The target is the type VI secretion system lipoprotein TssJ from Zooshikella.

Target sequence: MMKKRCSWPMTLCWGLITVAISGCSGVTEKITNLWSSPNAVKEIAVVAEPAANQNSATALDIVFVYENELVKQLPDTGPKWFQARAQWQQQYPQQFEWISLQIPPGQQVKQVTLPDRASDAQYIVGFANYLTEQGQYPFNLTPLKQVQIRLQADRIEVIDKTMN

Starting binder: MLSVYRLYDGRRRTFFYWDNDDDDDSFAYQLDPDDPNFNQYRINFLGFAESREEAERLIEEFKRDPEAFARKRGIRLQ

All structures and binding effects described here, however plausible, are computed predictions and have not been measured.

What do D25->Q and F45->M do to the starting binder? The variant ranks lower, so the start remains the running best. D25 has no stable contact with the target, while F45, on the binder's fourth strand, rests against target P105. Flexible methionine may replace a flat ring poorly beside a proline, but the variant cannot be placed reliably, and either substitution could be responsible.

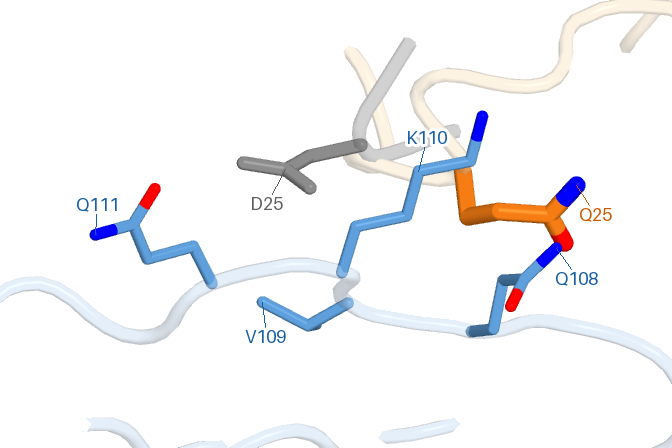
D25->Q near target Q108 to Q111, overlaid on the earlier pose, with the old side chain gray, the new one orange and target residues blue. Throughout, dashed lines are the polar contacts of just the one model drawn; the description keeps to bonds found in a majority of the models.

How does the binder fare with N44->Q and F48->Y, both on the fourth strand? It ranks much higher and becomes the running best. Position 44 makes no lasting contact either way. F48 lies against target P50, whereas tyrosine, with its added hydroxyl, hydrogen-bonds to that residue's backbone. The pose shifts, bringing binder I43 against target Q102 and binder Q78 against target A57, with a backbone hydrogen bond to the latter. The tyrosine is the likelier contributor, though this step does not isolate it.

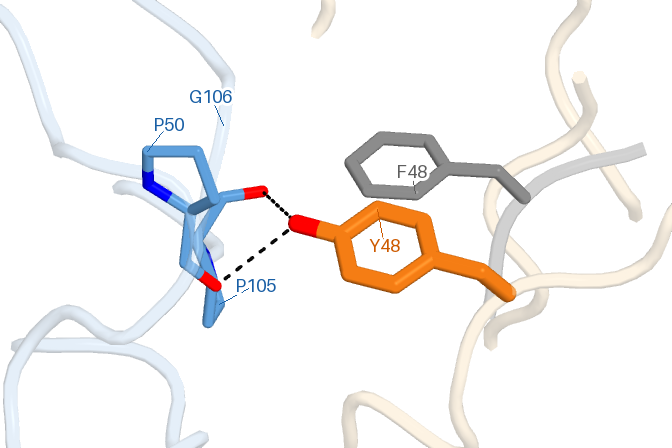
F48->Y with target P50, P105 and G106.

What follows from Y41->N and R42->K? The design ranks far lower, and both are dropped. Binder Y41, in a loop, hydrogen-bonds through its backbone to target Q102, which R42 only grazes. The variant has no dependable pose. Asparagine could make the same backbone bond, so the contacts do not explain the drop.

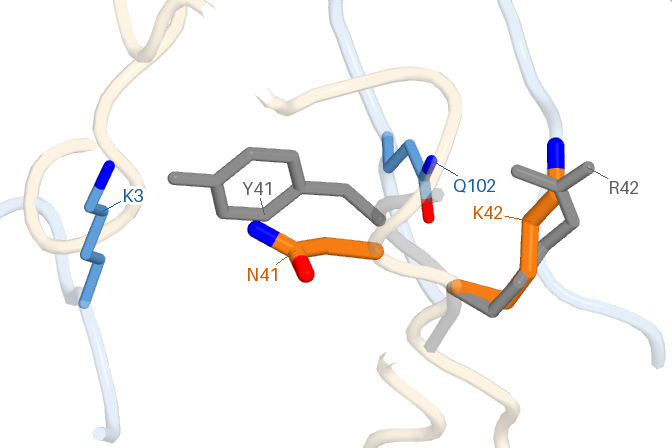
Y41->N and R42->K overlaid on the earlier pose, with target K3 and Q102.

What about the loop substitutions S26->N and R76->V? Together they rank much lower and are discarded. Binder S26 nestles against target Q107 and Q108, while R76 reaches target L131 and makes a backbone hydrogen bond to target S56. Neither replacement holds a steady contact, perhaps because asparagine is too bulky and valine too short. In the shifted pose, binder Y48 gains a bond to target G106, but packing against target W98, Q102 and I103 is lost.

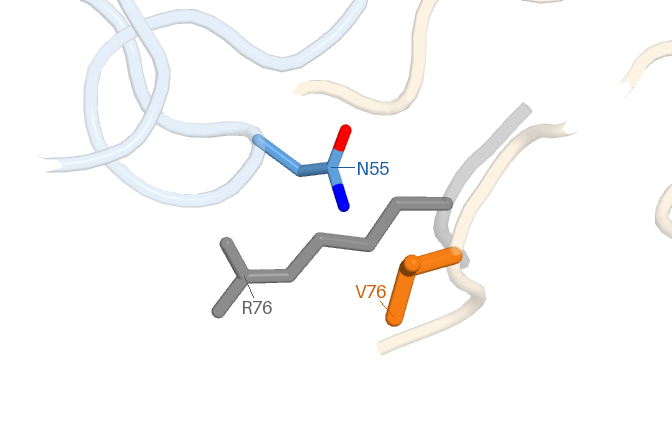
R76->V near target N55, with the old binder overlaid on the new pose.

Where do D24->N and F45->N leave the binder? It ranks far lower, with an uncertain pose, and the running best stands. D24 has no persistent target contact to lose, but small, polar asparagine removes the ring that covers target P105. Both variants lacking F45 rank lower, which suggests that the ring matters.

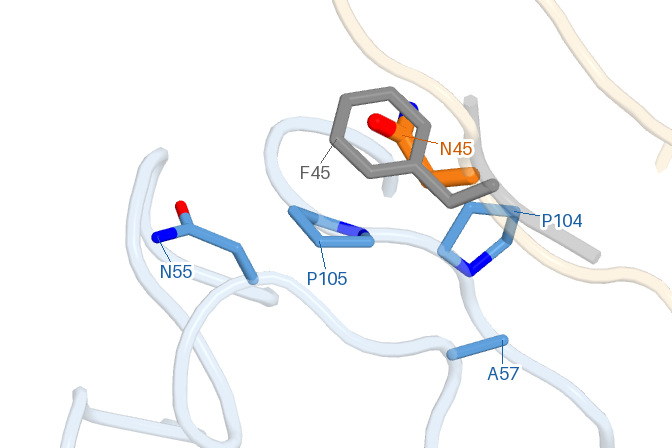
F45->N overlaid on the earlier pose, with target N55, A57, P104 and P105.

What is the effect of L31->R and I43->L? This pair ranks lower and is not kept. L31, on the binder's third strand, pairs backbone to backbone with target S100 and leans on target Q102; arginine sustains neither contact. Leucine at 43 still meets target A57 and P104 but loses isoleucine's packing and backbone bond with Q102. The pose moves, and contacts with target W98 and R85 disappear too. Side-chain shape may help keep the strands aligned.

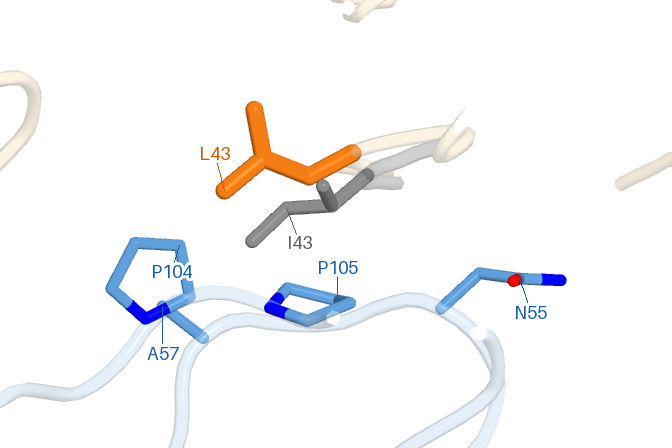
I43->L with target N55, A57, P104 and P105, the old binder overlaid on the new pose.

How do F27->S and L31->G compare with the running best? They rank much lower and are set aside. The binder's loop residue F27 touches target M2, K4, P104 and Q107, and its backbone bonds to Q107. Serine offers little of that surface, while glycine removes L31's packing against target Q102 and tends to loosen strands. Either loss could explain why no reliable pose emerges.

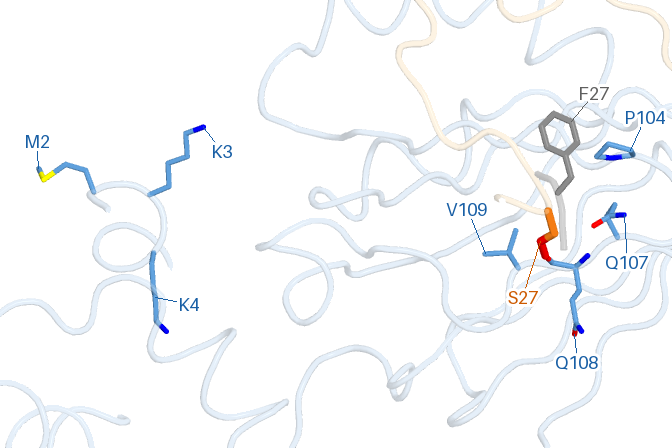
F27->S with target M2 to K4, P104 and Q107 to V109.

What happens with F38->L and R76->M, both in binder loops? The result ranks higher, and both carry forward. Leucine keeps phenylalanine's contact with R85 on a target helix and trades target S100 for W98, a plausible partner for a hydrophobic side chain. Methionine, long and unbranched like arginine, still reaches target L131, although the backbone bond to target S56 goes. Their separate contributions are unknown.

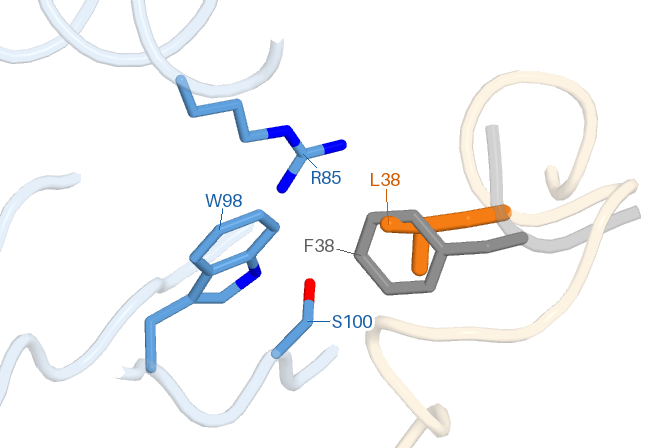
F38->L with target R85, W98 and S100.

What comes of Y5->W and L31->I? The variant ranks far lower, leaving the running best unchanged. Y5, on the binder's first strand, touches target P104 and hydrogen-bonds to target Q107. Tryptophan spreads across target A57, Q102 and P104 but gives up that bond. Isoleucine keeps the pairing with target S100 without touching Q102. As the pose shifts, binder A28 and F45 gain packing, but F27 loses its bond to Q107 and Q30 its bond to target T113. The extra packing apparently cannot compensate.

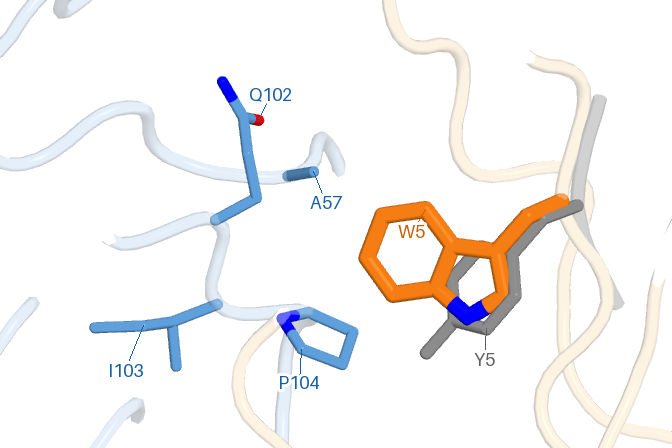
Y5->W with target A57 and Q102 to P104, the old binder overlaid on the new pose.

How does the design respond to Q30->M and P33->L? It ranks much lower, with no trustworthy pose, and neither substitution stays. Binder Q30, on the third strand, lies against target L101 and T113 and bonds to the T113 backbone, which methionine's side chain cannot do. Binder P33 sits against target W98, and leucine may relax a loop that proline holds in shape.

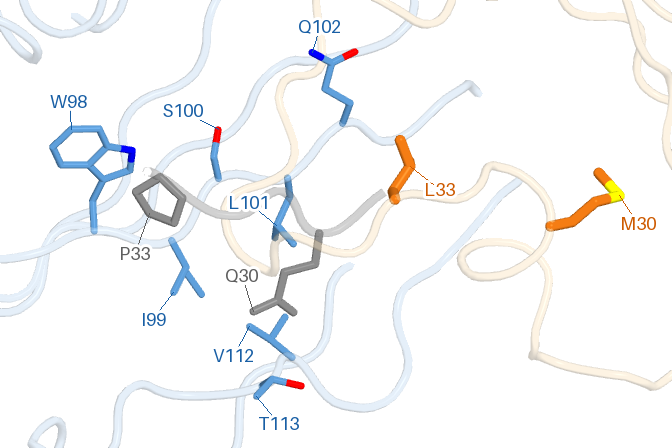
Q30->M and P33->L overlaid on the earlier pose, with target W98 to Q102, V112 and T113.

What if S26->N is combined with Y29->R? The combination ranks far lower and is dropped. Binder S26 fits against target Q107 and Q108 and bonds to the Q108 backbone, while binder Y29 pairs its strand backbone with target Q102. The variant's placement is unclear. Asparagine at 26 has now accompanied a large drop twice, hinting that serine's small size suits this spot.

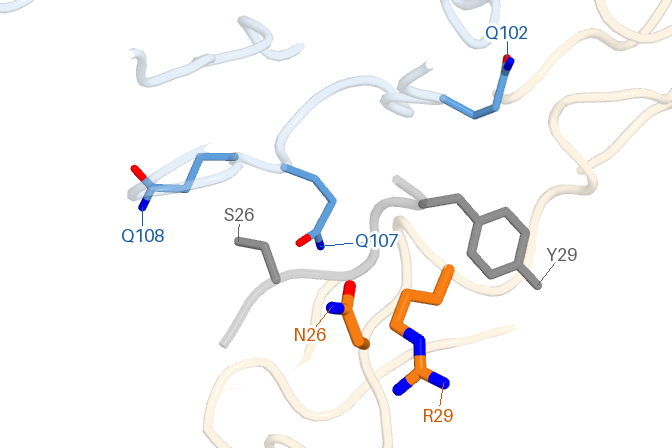
Y29->R and S26->N with target Q102, Q107 and Q108.

Where does a binder with Y41->S and Q78->H rank? Much lower, and without a convincing pose, so the running best holds. The binder's terminal Q78 touches target S56 and bonds to the backbone of target A57, a geometry that histidine's stiffer ring may not match. Y41 again contributes only a backbone bond to target Q102, so its side chain might instead support the binder's own loop.

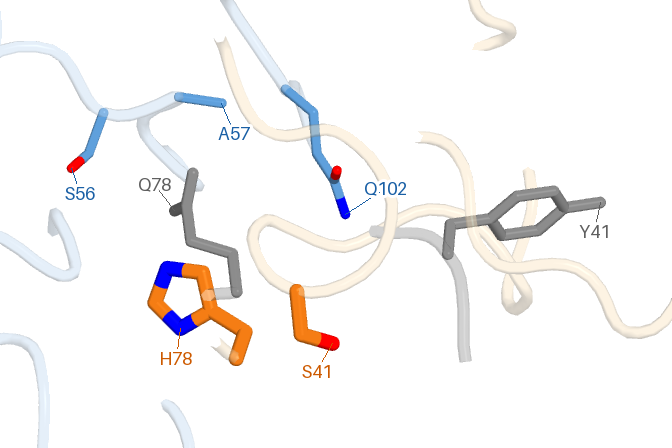
Q78->H and Y41->S overlaid on the earlier pose, with target S56, A57 and Q102.

What do N20->L and M76->W bring? The design ranks lower, and both are left behind. The binder's loop residue N20 hydrogen-bonds to target Q107, whereas nonpolar leucine merely brushes it. Tryptophan touches target L131, as methionine does. The missing hydrogen bond is the more evident cost, though the bulkier ring may also contribute.

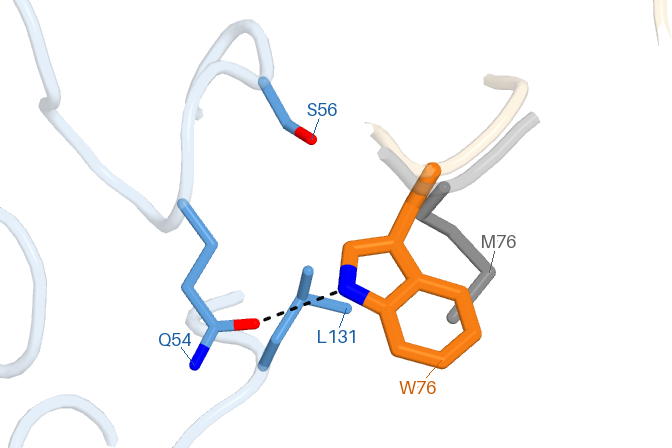
M76->W with target Q54, S56 and L131.

How about A28->S and M76->V? These rank far lower and are not retained. Binder A28 tucks its methyl against target I103, a hydrophobic neighbor less suited to serine's hydroxyl. The pose is unresolved, but valine at 76 lost target L131 earlier and may again fall short.

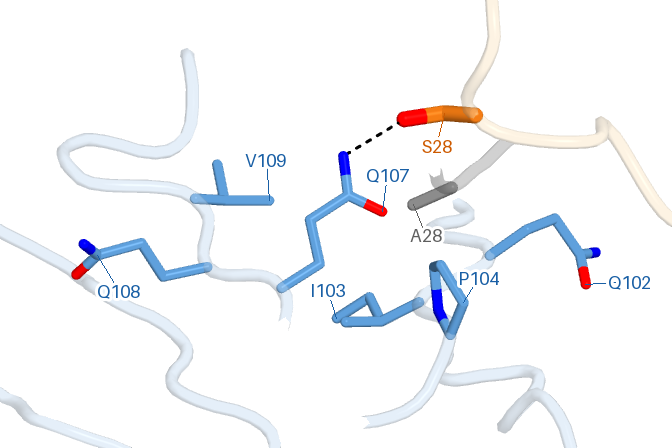
A28->S with target Q102 to P104 and Q107 to V109.

What results from I75->V and M76->R? This variant ranks higher and becomes the running best. In this binder loop, I75 presses against target N55. The smaller valine scarcely reaches it, but binder G74 gains a backbone hydrogen bond to N55, perhaps because there is more room. The restored arginine keeps contact with target L131. Since both positions change together, arginine cannot be declared preferable to methionine.

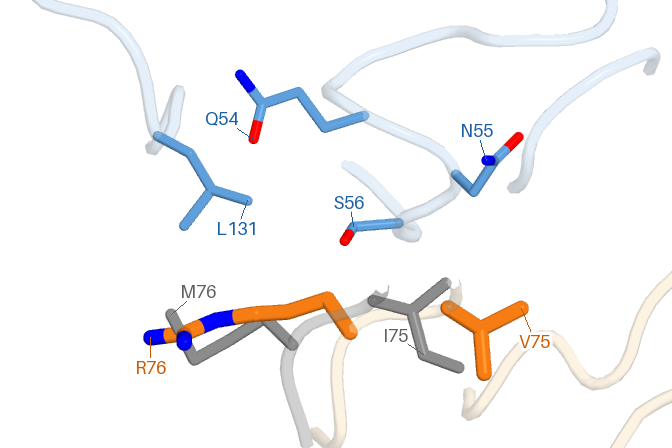
M76->R and I75->V with target Q54, N55, S56 and L131.

The best design overall carries F38->L, N44->Q, F48->Y and I75->V. It ranks far higher than the start, and its interface is predicted with confidence.

Final binder: MLSVYRLYDGRRRTFFYWDNDDDDDSFAYQLDPDDPNLNQYRIQFLGYAESREEAERLIEEFKRDPEAFARKRGVRLQ

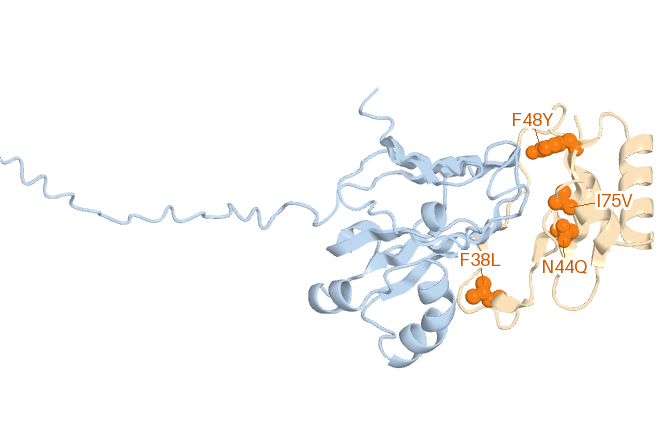
The final complex, with the target pale blue, the binder pale orange and side chains that differ from the start as orange spheres.

Against this target, the predictions favor a binder strand that pairs through Y29 and L31 with target Q102 and S100, with leucine at 31 and isoleucine at 43 packing against Q102. They favor polar side chains at binder positions 3, 5, 20 and 26 to bond with target Q107, and groups that can bond to the target backbone at 30, 48 and 78. Aromatic rings at 5, 27, 45 and 48 cover the target's prolines P104, P105 and P50. Binder A28, P33 and L38 supply nonpolar surfaces for target I103, W98 and R85, and a long side chain at 76 reaches target L131.

The predictions disfavor asparagine at 26, valine at 76, replacing L31, Y41 or F45 with the residues tried, and trading hydrogen bonds for bulk. Because every step pairs substitutions, these individual preferences remain inferences.